Interviewer: The target is a macro domain-containing protein from Actinomycetes, possibly just one domain of it: MVVIEVVRGDITEENVDAVVTAANESLLGGGGVDGAVHRAAGPRLAEAGAAIGPCLPGDAMATPAFDLDPPIRHVIHTVGPVWEGGDQGEAEVLASCYRRSVQVAEELGARSMAFPAIATGVYGYPAD

The starting antibody Fv is: VH: EVQLVESGGGLVQPGGSLRLSCAASGFTSSSNKMHWVRQAPGKGLEWVASIRIKRQIASYADSVKGRFTISADTSKNTAYLQMNSLRAEDTAVYYCARADDYGRTYWGQGTLVTVSS VL: DIQMTQSPSSLSASVGDRVTITCRASQSIFNELAWYQQKPGKAPKLLIYSATSLQSGVPSRFSGSRSGTDFTLTISSLQPEDFATYYCQQTLSPPWTFGQGTKVEIK

Computed backbone of the complex, before any changes:
């Protein structure tokens, strides 16, 4: 059972076992929340991402959290849909991102996880 | 040029207390953790405690939880280990250690703590 | 907790020999593995970090390798100054855990 929090502020400062980032398929980092997570976790995060990637849209994969640990032990990388008009299954891909992220957290034995507010605000997906 | 210097070791009776200090210099990483690792005479290395300095978040080995407290003063680039309720099995050389962003770990020379009646 | 199983516990070798020490992690630790050399009365000295990267100032006869959760330290041609105890350490997350050590003795 995973306690889920939605965070408007700096997700890298949360007291949770896992944080979710909005990754690209390469898992090598990007802008926004993903950029902030990579900067805080350090350069080994991208190295770990390269070893396990690529990650397909709608899926989620985990790496260690490196410099975020403690308390954050895991970074869960999930890849959202490529926007192409809104009628190409983008909502279902986004729902899959949330479902897969929770599944990955459960597999890791995480007791708590945090989603960035931007990811939930766009989709409004309930944590339960 | 990276240096870690421990101090504060000595002889103490069971049930007593000691405070160890670890002064760090030459580190430029902003994402800093400090660690204490001990080695009992003739034994292997045992992790004791860590602190993520920026967030002041500490973690402890089960063998020392409730008795030891790790802390850090970022303005002095110094970590501390407050050791209370000391036992004979706490006798060891205590090393401080610090890793850089790439996982390279630097060690101090160690300070001996002897717990004996 | 991540257990590090190191072998052998001791070995005897001659100057010039190739020496191999292994460490197995109980779960994936990526490349978060360090090797140390320790001589009596001294602090551990870092030899290898990130499983395969040679620390500055360490002779090139030392090398590290990884296969999955199995890690190896190799000394290609043992020298008299390599008489020491060697430890592996997982550096992924607390609690930091170490192998039990390998004492290398010269015949």
């Amino acid at each position: 059972m995973v306690v889920i929090e939605v965070v408007r502020g700096d997700i890298t400062e949360e007291n949770v076992d896992a944080v979710v980032t909005a990754a690209n398929e390469s898992l090598l980092g990007g802008g926004g929340v993903d950029g902030a997570v990579h900067r805080a976790a350090g350069p080994r995060l991208a190295e770990a991402g390269a070893a396990i990637g690529p990650c397909l849209p709608g899926d989620a994969m985990a790496t260690p959290a490196f410099d975020l640990d403690p308390p954050i032990r895991h970074v869960i990388h999930t890849v959202g849909p490529v926007w192409e008009g809104g009628d190409q299954g983008e909502a279902e891909v986004l729902a899959s991102c949330y479902r897969r992220s929770v599944q990955v957290a459960e597999e890791l034995g995480a007791r708590s996880m945090a989603f960035p507010a931007i990811a939930t605000g766009v989709y409004g997906y309930p944590a339960d | 040029e990276v240096q870690l210097v421990e101090s504060g070791g000595g002889l103490v009776q069971p049930g007593g207390s000691l405070r160890l200090s670890c002064a760090a210099s030459g580190f430029t990483s902003s994402s800093n953790k400090m660690h204490w690792v001990r080695q009992a005479p003739g034994k292997g290395l045992e992790w004791v405690a860590s602190i993520r300095i920026k967030r002041q978040i500490a973690s402890y080995a089960d063998s020392v939880k409730g008795r030891f407290t790790i802390s850090a003063d970022t303005s002095k680039n110094t970590a501390y280990l407050q050791m209370n309720s000391l036992r004979a099995e706490d006798t060891a050389v205590y090393y401080c250690a610090r890793a850089d962003d790439y996982g390279r770990t630097y060690w101090g020379q160690g300070t001996l703590v002897t717990v004996s009646s | 907790d991540i257990q590090m199983t190191q072998s052998p516990s001791s070995l005897s070798a001659s100057v010039g020999d190739r020496v191999t020490i292994t460490c197995r992690a109980s779960q994936s630790i990526f490349n978060e593995l360090a090797w140390y050399q320790q001589k009596p009365g001294k602090a551990p000295k870092l030899l290898i970090y990130s499983a395969t990267s040679l620390q500055s100032g360490v002779p090139s006869r030392f090398s590290g390798s990884r296969s999955g959760t199995d890690f190896t330290l190799t000394i290609s041609s043992l020298q008299p100054e390599d008489f020491a105890t060697y430890y592996c350490q997982q550096t992924l997350s607390p609690p930091w855990t170490f192998g039990q050590g390998t004492k290398v003795e010269i015949k």

Where do they meet?

Designer: The site spans a helix from Pro43 to Ile52, a strand around Pro64, and loops carrying Glu13 and Phe66 to Arg73. Antibody residues are marked HC or LC, for heavy or light chain, and unmarked residues are the target's. Numbering is sequential along each chain. Every structure and effect on binding here is computed, not measured.

Interviewer: HC Ser31 hydrogen-bonds to Asp67, and HC Ile57 rests on Pro70 and Pro71. Is binding worse or better with HC p.Ser31Asn + HC p.Ile57Tyr?

Designer: Far worse, by prediction. No reliable pose emerges, so contacts cannot explain why. The starting sequence remains the working design.

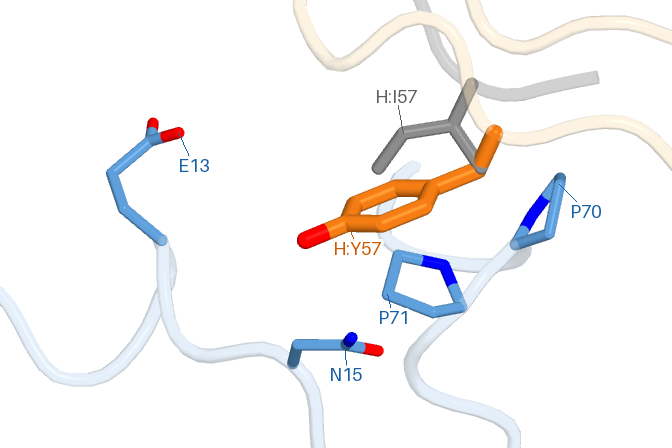
HC p.Ile57Tyr is shown with the old side chain gray, the new one orange, and target Glu13, Asn15, Pro70 and Pro71 blue. In every panel, a dashed line is a polar contact in that particular model; the description keeps to bonds found in a majority of the models.

Interviewer: HC Arg55 touches Glu13, Asn15 and Pro71, while HC Tyr102 lies against Pro43. How does HC p.Arg55Pro + HC p.Tyr102Lys affect the favourability of binding?

Designer: It is predicted to go down. The pose is uncertain, and neither swap can be singled out.

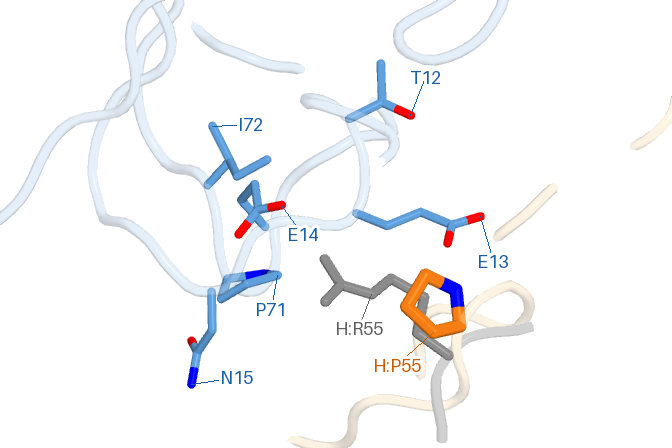
HC p.Arg55Pro is shown with Glu13, Asn15 and Pro71.

Interviewer: LC Thr52 has no lasting target contact. Can I order LC p.Thr52Ser without losing binding?

Designer: Yes, binding is expected to hold steady. Serine makes no lasting contact either, and the working design keeps threonine.

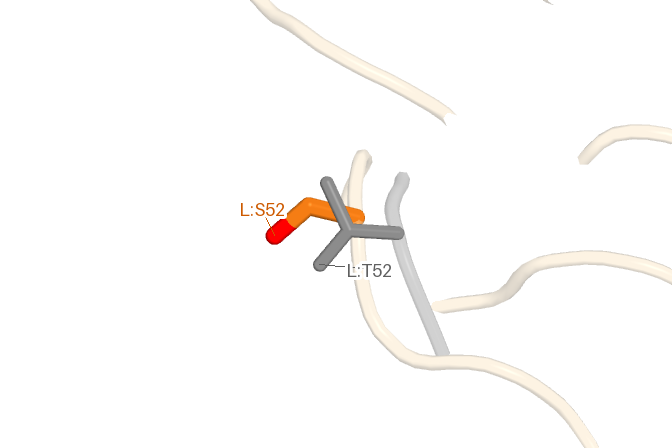
LC p.Thr52Ser has no target residue close enough to draw.

Interviewer: HC Asp101 touches Pro43 and Arg44 and sits near the like-charged Asp67. LC Ser93 grazes Asp69. Does HC p.Asp101Pro + LC p.Ser93Tyr hold the target more firmly?

Designer: Yes, more firmly in the model, and both swaps are kept. Proline retains the backbone hydrogen bond to Arg44, and tyrosine leans on Arg73. Removing a short acid beside Asp67 may help, as may the new packing.

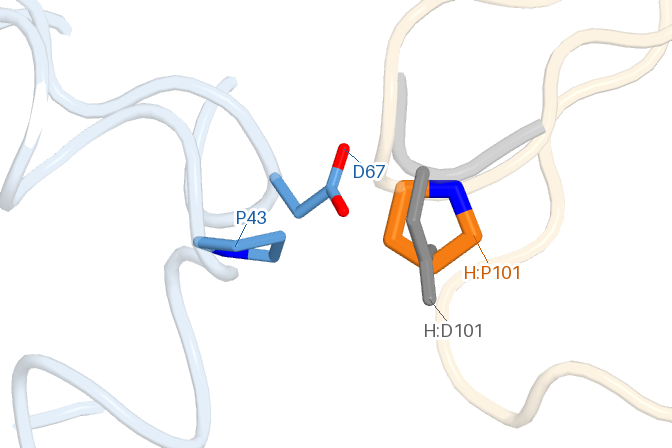
HC p.Asp101Pro is shown with Pro43 and Asp67.

Interviewer: HC Gly103 only brushes Arg44. HC p.Gly103Ser: good idea or bad?

Designer: Bad idea; predicted binding drops. Serine gains a hydrogen bond to Arg44, but the loop may need glycine's small size or flexibility.

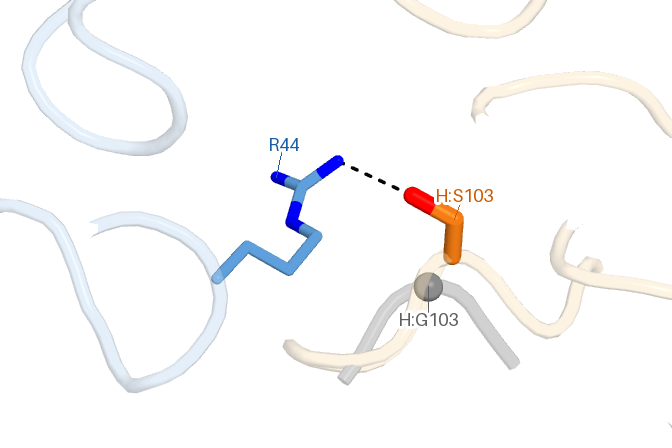
HC p.Gly103Ser is shown with Arg44.

Interviewer: HC Lys33 hydrogen-bonds to Asp69's backbone, and HC Lys54 forms a salt bridge with Glu13. Is binding worse or better with HC p.Lys33Leu + HC p.Lys54Gly?

Designer: Worse, as computed. Leucine meets Pro70, but both lysine interactions vanish, and HC Arg52 and HC Arg55 lose contacts too. These acidic loops probably favor positive, hydrogen-bonding partners.

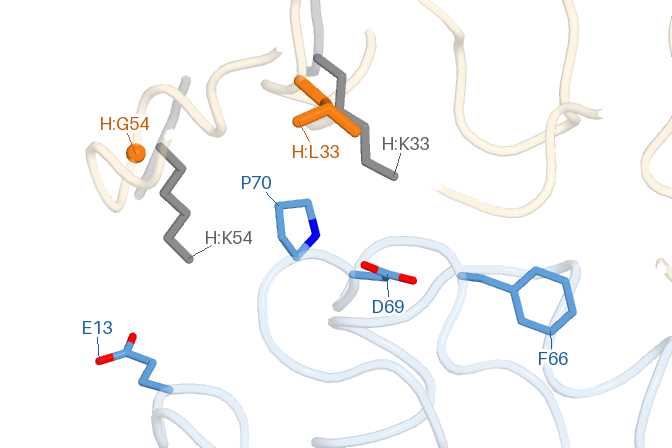
HC p.Lys33Leu + HC p.Lys54Gly is shown with Glu13, Asp69 and Pro70.

Interviewer: HC Pro101 bonds to Arg44 through its backbone, while LC Ser53 has no stable contact. What does HC p.Pro101Ser + LC p.Ser53Lys do to the favourability of binding?

Designer: It goes up in the prediction, and both join the working design. Serine keeps the backbone bond, touches Pro43 and hydrogen-bonds to Asp67. Lysine pairs with Glu47, though LC Phe30 slips off Ala48. Either swap could supply the gain.

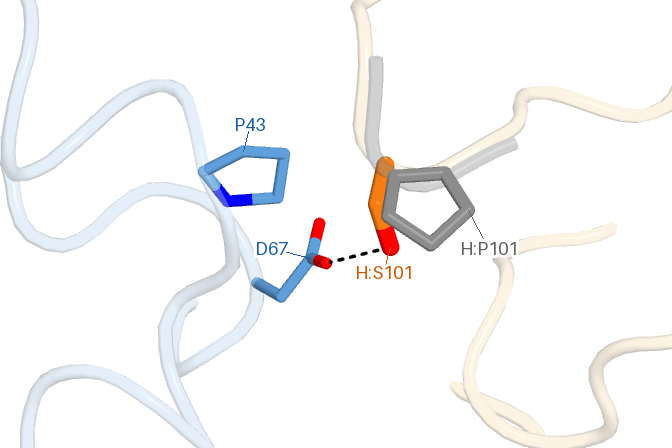
HC p.Pro101Ser is shown with Pro43 and Asp67.

Interviewer: HC Gly103 skims Arg44, and LC Pro94 skims Asp69 and Arg73. Can I safely order HC p.Gly103Asp + LC p.Pro94Thr?

Designer: No, predicted binding drops sharply. Aspartate pairs with Arg44 but approaches Asp67, while threonine hydrogen-bonds to Asp69 and Arg73. Repulsion from Asp67, and hydrogen bonds lost by HC Arg52 and HC Arg55, may outweigh those additions.

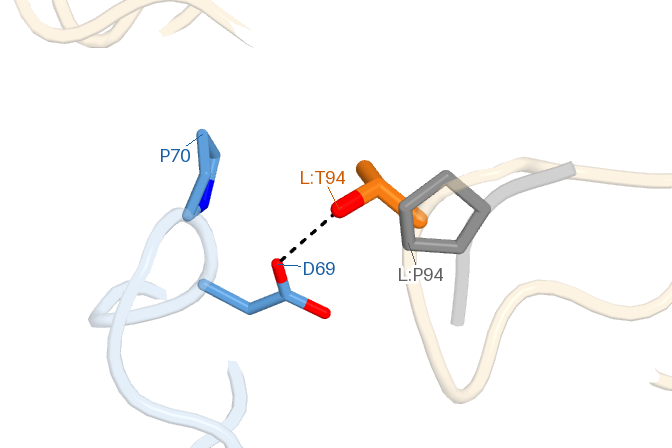
LC p.Pro94Thr is shown with Asp69 and Pro70.

Interviewer: LC Phe30 rests on Pro64. I'm curious whether LC p.Phe30Trp leaves the target bound more firmly.

Designer: Yes, more firmly by prediction, so it stays. Tryptophan covers Ala48, Ile52, Ala62, Thr63 and Pro64, and LC Tyr93 gains a bond to Arg73's backbone. The larger ring probably fills the mostly nonpolar patch between helix and strand.

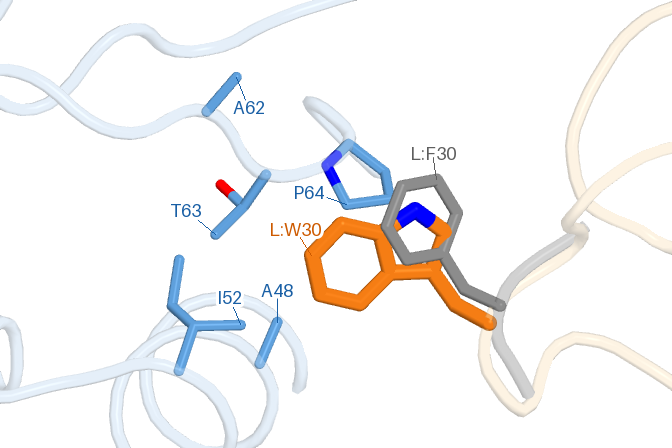
LC p.Phe30Trp is shown with Ala48, Ile52, Ala62, Thr63 and Pro64.

Interviewer: HC Ile57 still sits on Pro70 and Pro71. HC p.Ile57Tyr alone: good idea or bad?

Designer: Bad idea; modelled binding falls. Tyrosine keeps both prolines and reaches Glu13 and Asn15, but HC Lys54 and HC Arg55 lose their salt bridges to Glu13. Its bulk seems to rearrange the loop, and new salt bridges nearby apparently do not compensate.

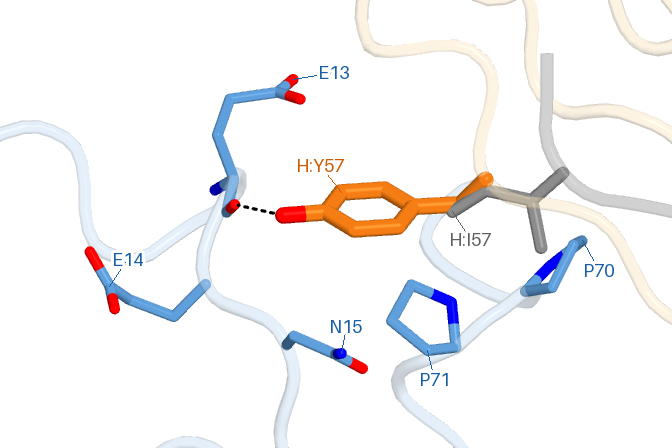
HC p.Ile57Tyr is shown with Glu13, Asn15, Pro70 and Pro71.

Interviewer: Back to HC Gly103, which hardly reaches Arg44. Is binding worse or better with HC p.Gly103Asp alone?

Designer: Worse, the model says. A salt bridge to Arg44 forms and HC Tyr102 gains contacts, but HC Lys33 loses Asp69 and ends up near the positive Arg44. As with serine, adding a side chain here seems to cost more than it earns.

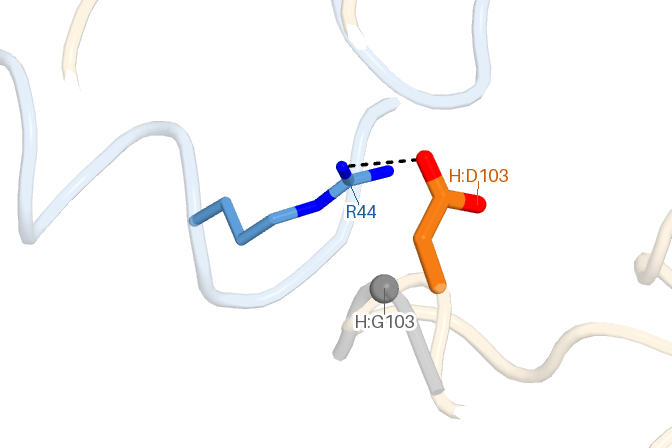
HC p.Gly103Asp is shown with Arg44.

Interviewer: HC Arg52 hydrogen-bonds to the backbone of Asp67, Leu68 and Pro70. How does HC p.Arg52Ile affect the favourability of binding?

Designer: It falls steeply in the prediction. Isoleucine keeps only packing against Pro70, while HC Lys54 and HC Arg55 lose contacts with Glu13. The branched side chain may disturb its loop.

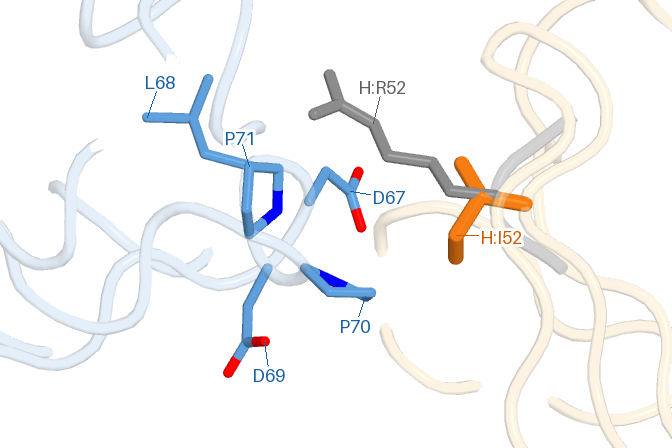
HC p.Arg52Ile is shown with Asp67 through Pro71.

Interviewer: HC Tyr102 touches Pro43, and LC Trp30 spans the nonpolar patch. Can I order HC p.Tyr102Thr + LC p.Trp30Tyr without worry?

Designer: No, binding is expected to drop. Threonine merely grazes Arg44, and the new tyrosine reaches only Pro64. Lost packing at either position could be responsible.

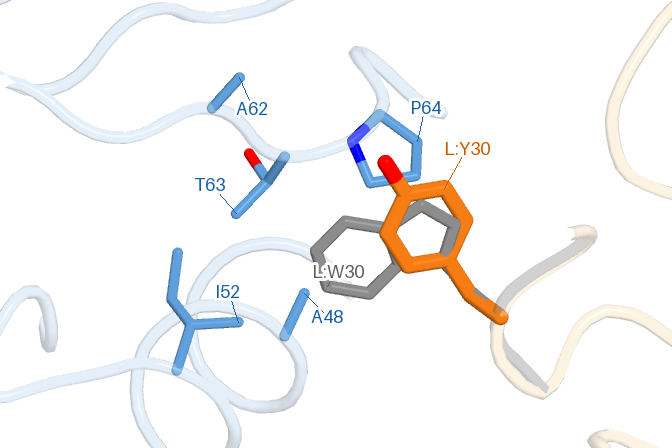
LC p.Trp30Tyr is shown with Ala48, Ile52 and Pro64.

Interviewer: HC Ser101 contacts Pro43, Arg44 and Asp67. Does HC p.Ser101Glu hold the target more firmly than the working design?

Designer: No, about as firmly in the model, so serine stays. Glutamate keeps Pro43 and the backbone bond to Arg44 but loses the Asp67 bond. That bond appears dispensable, and negative charge seems tolerable on this longer side chain.

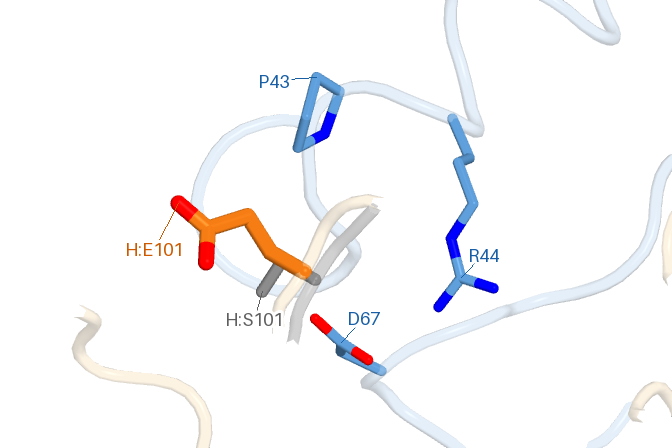
HC p.Ser101Glu is shown with Pro43, Arg44 and Asp67.

Interviewer: HC Arg52 still holds the backbone of Asp67, Leu68 and Pro70. HC p.Arg52Tyr: good idea or bad?

Designer: Bad idea; computed binding weakens. Tyrosine retains the Asp67 bond and Pro70 packing, but HC Arg55 loses its Glu13 salt bridge and LC Tyr93 its Arg73 hydrogen bond. A rigid ring may fit poorly here.

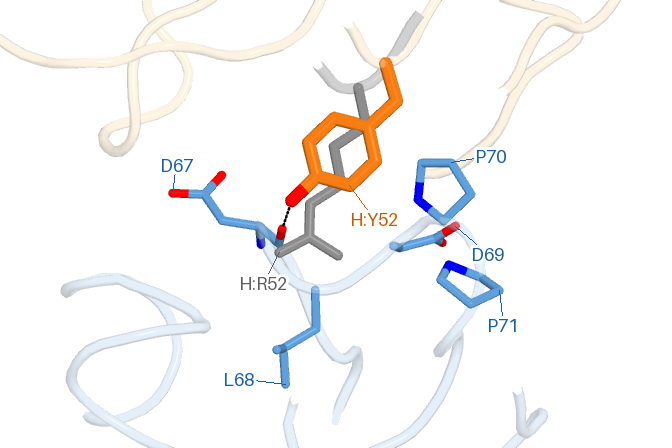
HC p.Arg52Tyr is shown with Asp67 through Pro71.

Interviewer: HC Arg52 has those same contacts, and LC Tyr93 touches Arg73 and His74. Is binding worse or better with HC p.Arg52Ala + LC p.Tyr93Arg?

Designer: Better, by prediction, and both are kept. Alanine touches only Pro70, and HC Arg55 loses its Glu13 salt bridge. LC Arg93 pairs with Asp69 despite lying against the like-charged Arg73. That pairing may pay for the losses, and alanine may fit where isoleucine and tyrosine do not, but this trial cannot separate the swaps.

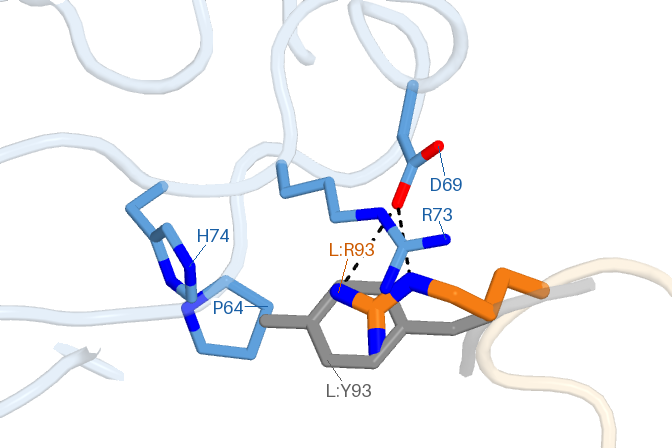
LC p.Tyr93Arg is shown with Asp69, Arg73 and His74.

Interviewer: HC Ala52 touches Pro70, and LC Pro94 now has no persistent contact. How does HC p.Ala52Arg + LC p.Pro94Arg affect the favourability of binding?

Designer: It is essentially unaffected in the model, so neither is adopted. HC Arg52 regains its bonds to the target backbone and HC Arg55 its salt bridge, while LC Arg94 finds no steady partner and LC Trp30 loses Ala62. The contacts do not readily explain the lack of gain.

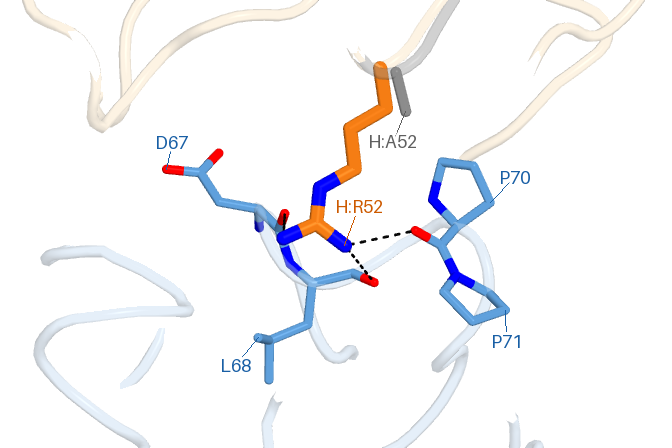
HC p.Ala52Arg is shown with Asp67, Leu68 and Pro70.

Interviewer: Which design comes out best?

Designer: The one carrying HC p.Arg52Ala + HC p.Asp101Ser + LC p.Phe30Trp + LC p.Ser53Lys + LC p.Ser93Arg, predicted to bind far better than the start: VH: EVQLVESGGGLVQPGGSLRLSCAASGFTSSSNKMHWVRQAPGKGLEWVASIAIKRQIASYADSVKGRFTISADTSKNTAYLQMNSLRAEDTAVYYCARADSYGRTYWGQGTLVTVSS VL: DIQMTQSPSSLSASVGDRVTITCRASQSIWNELAWYQQKPGKAPKLLIYSATKLQSGVPSRFSGSRSGTDFTLTISSLQPEDFATYYCQQTLRPPWTFGQGTKVEIK

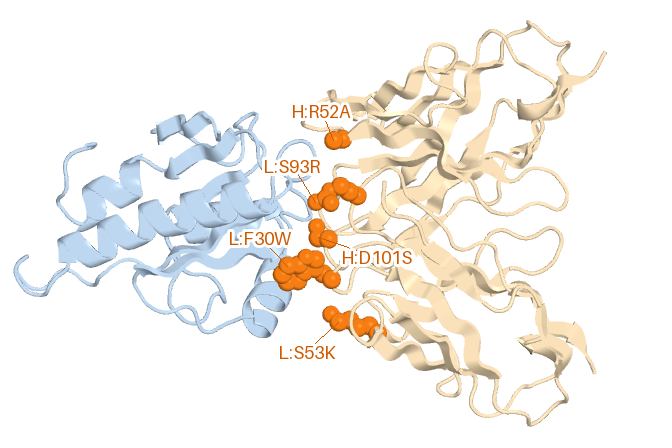
The final complex has the target pale blue, the binder pale orange and the changed side chains as orange spheres.

Interviewer: So what does this target want from a binder?

Designer: The predictions favor a large aromatic, LC Trp30, between helix and strand, the only gain traced to a single swap. Around it they favor complementary charges: LC Lys53 for Glu47, LC Arg93 for Asp69 and HC Lys54 for Glu13, with HC Lys33 and HC Arg55 bonding to loop backbone. The evidence for those comes from paired swaps. LC Glu32 against Arg44 and LC Leu92 on Pro64 persist but are untested.

They also favor HC Ile57 on Pro70 and Pro71, probably HC Tyr102 on Pro43, and a backbone bond to Arg44 from HC position 101, where serine and glutamate serve about equally. HC position 52 accommodates arginine or, in the combination tried, alanine.

They disfavor isoleucine or tyrosine at HC position 52, tyrosine at HC position 57, and serine or aspartate in place of HC Gly103, even where the replacement adds contacts.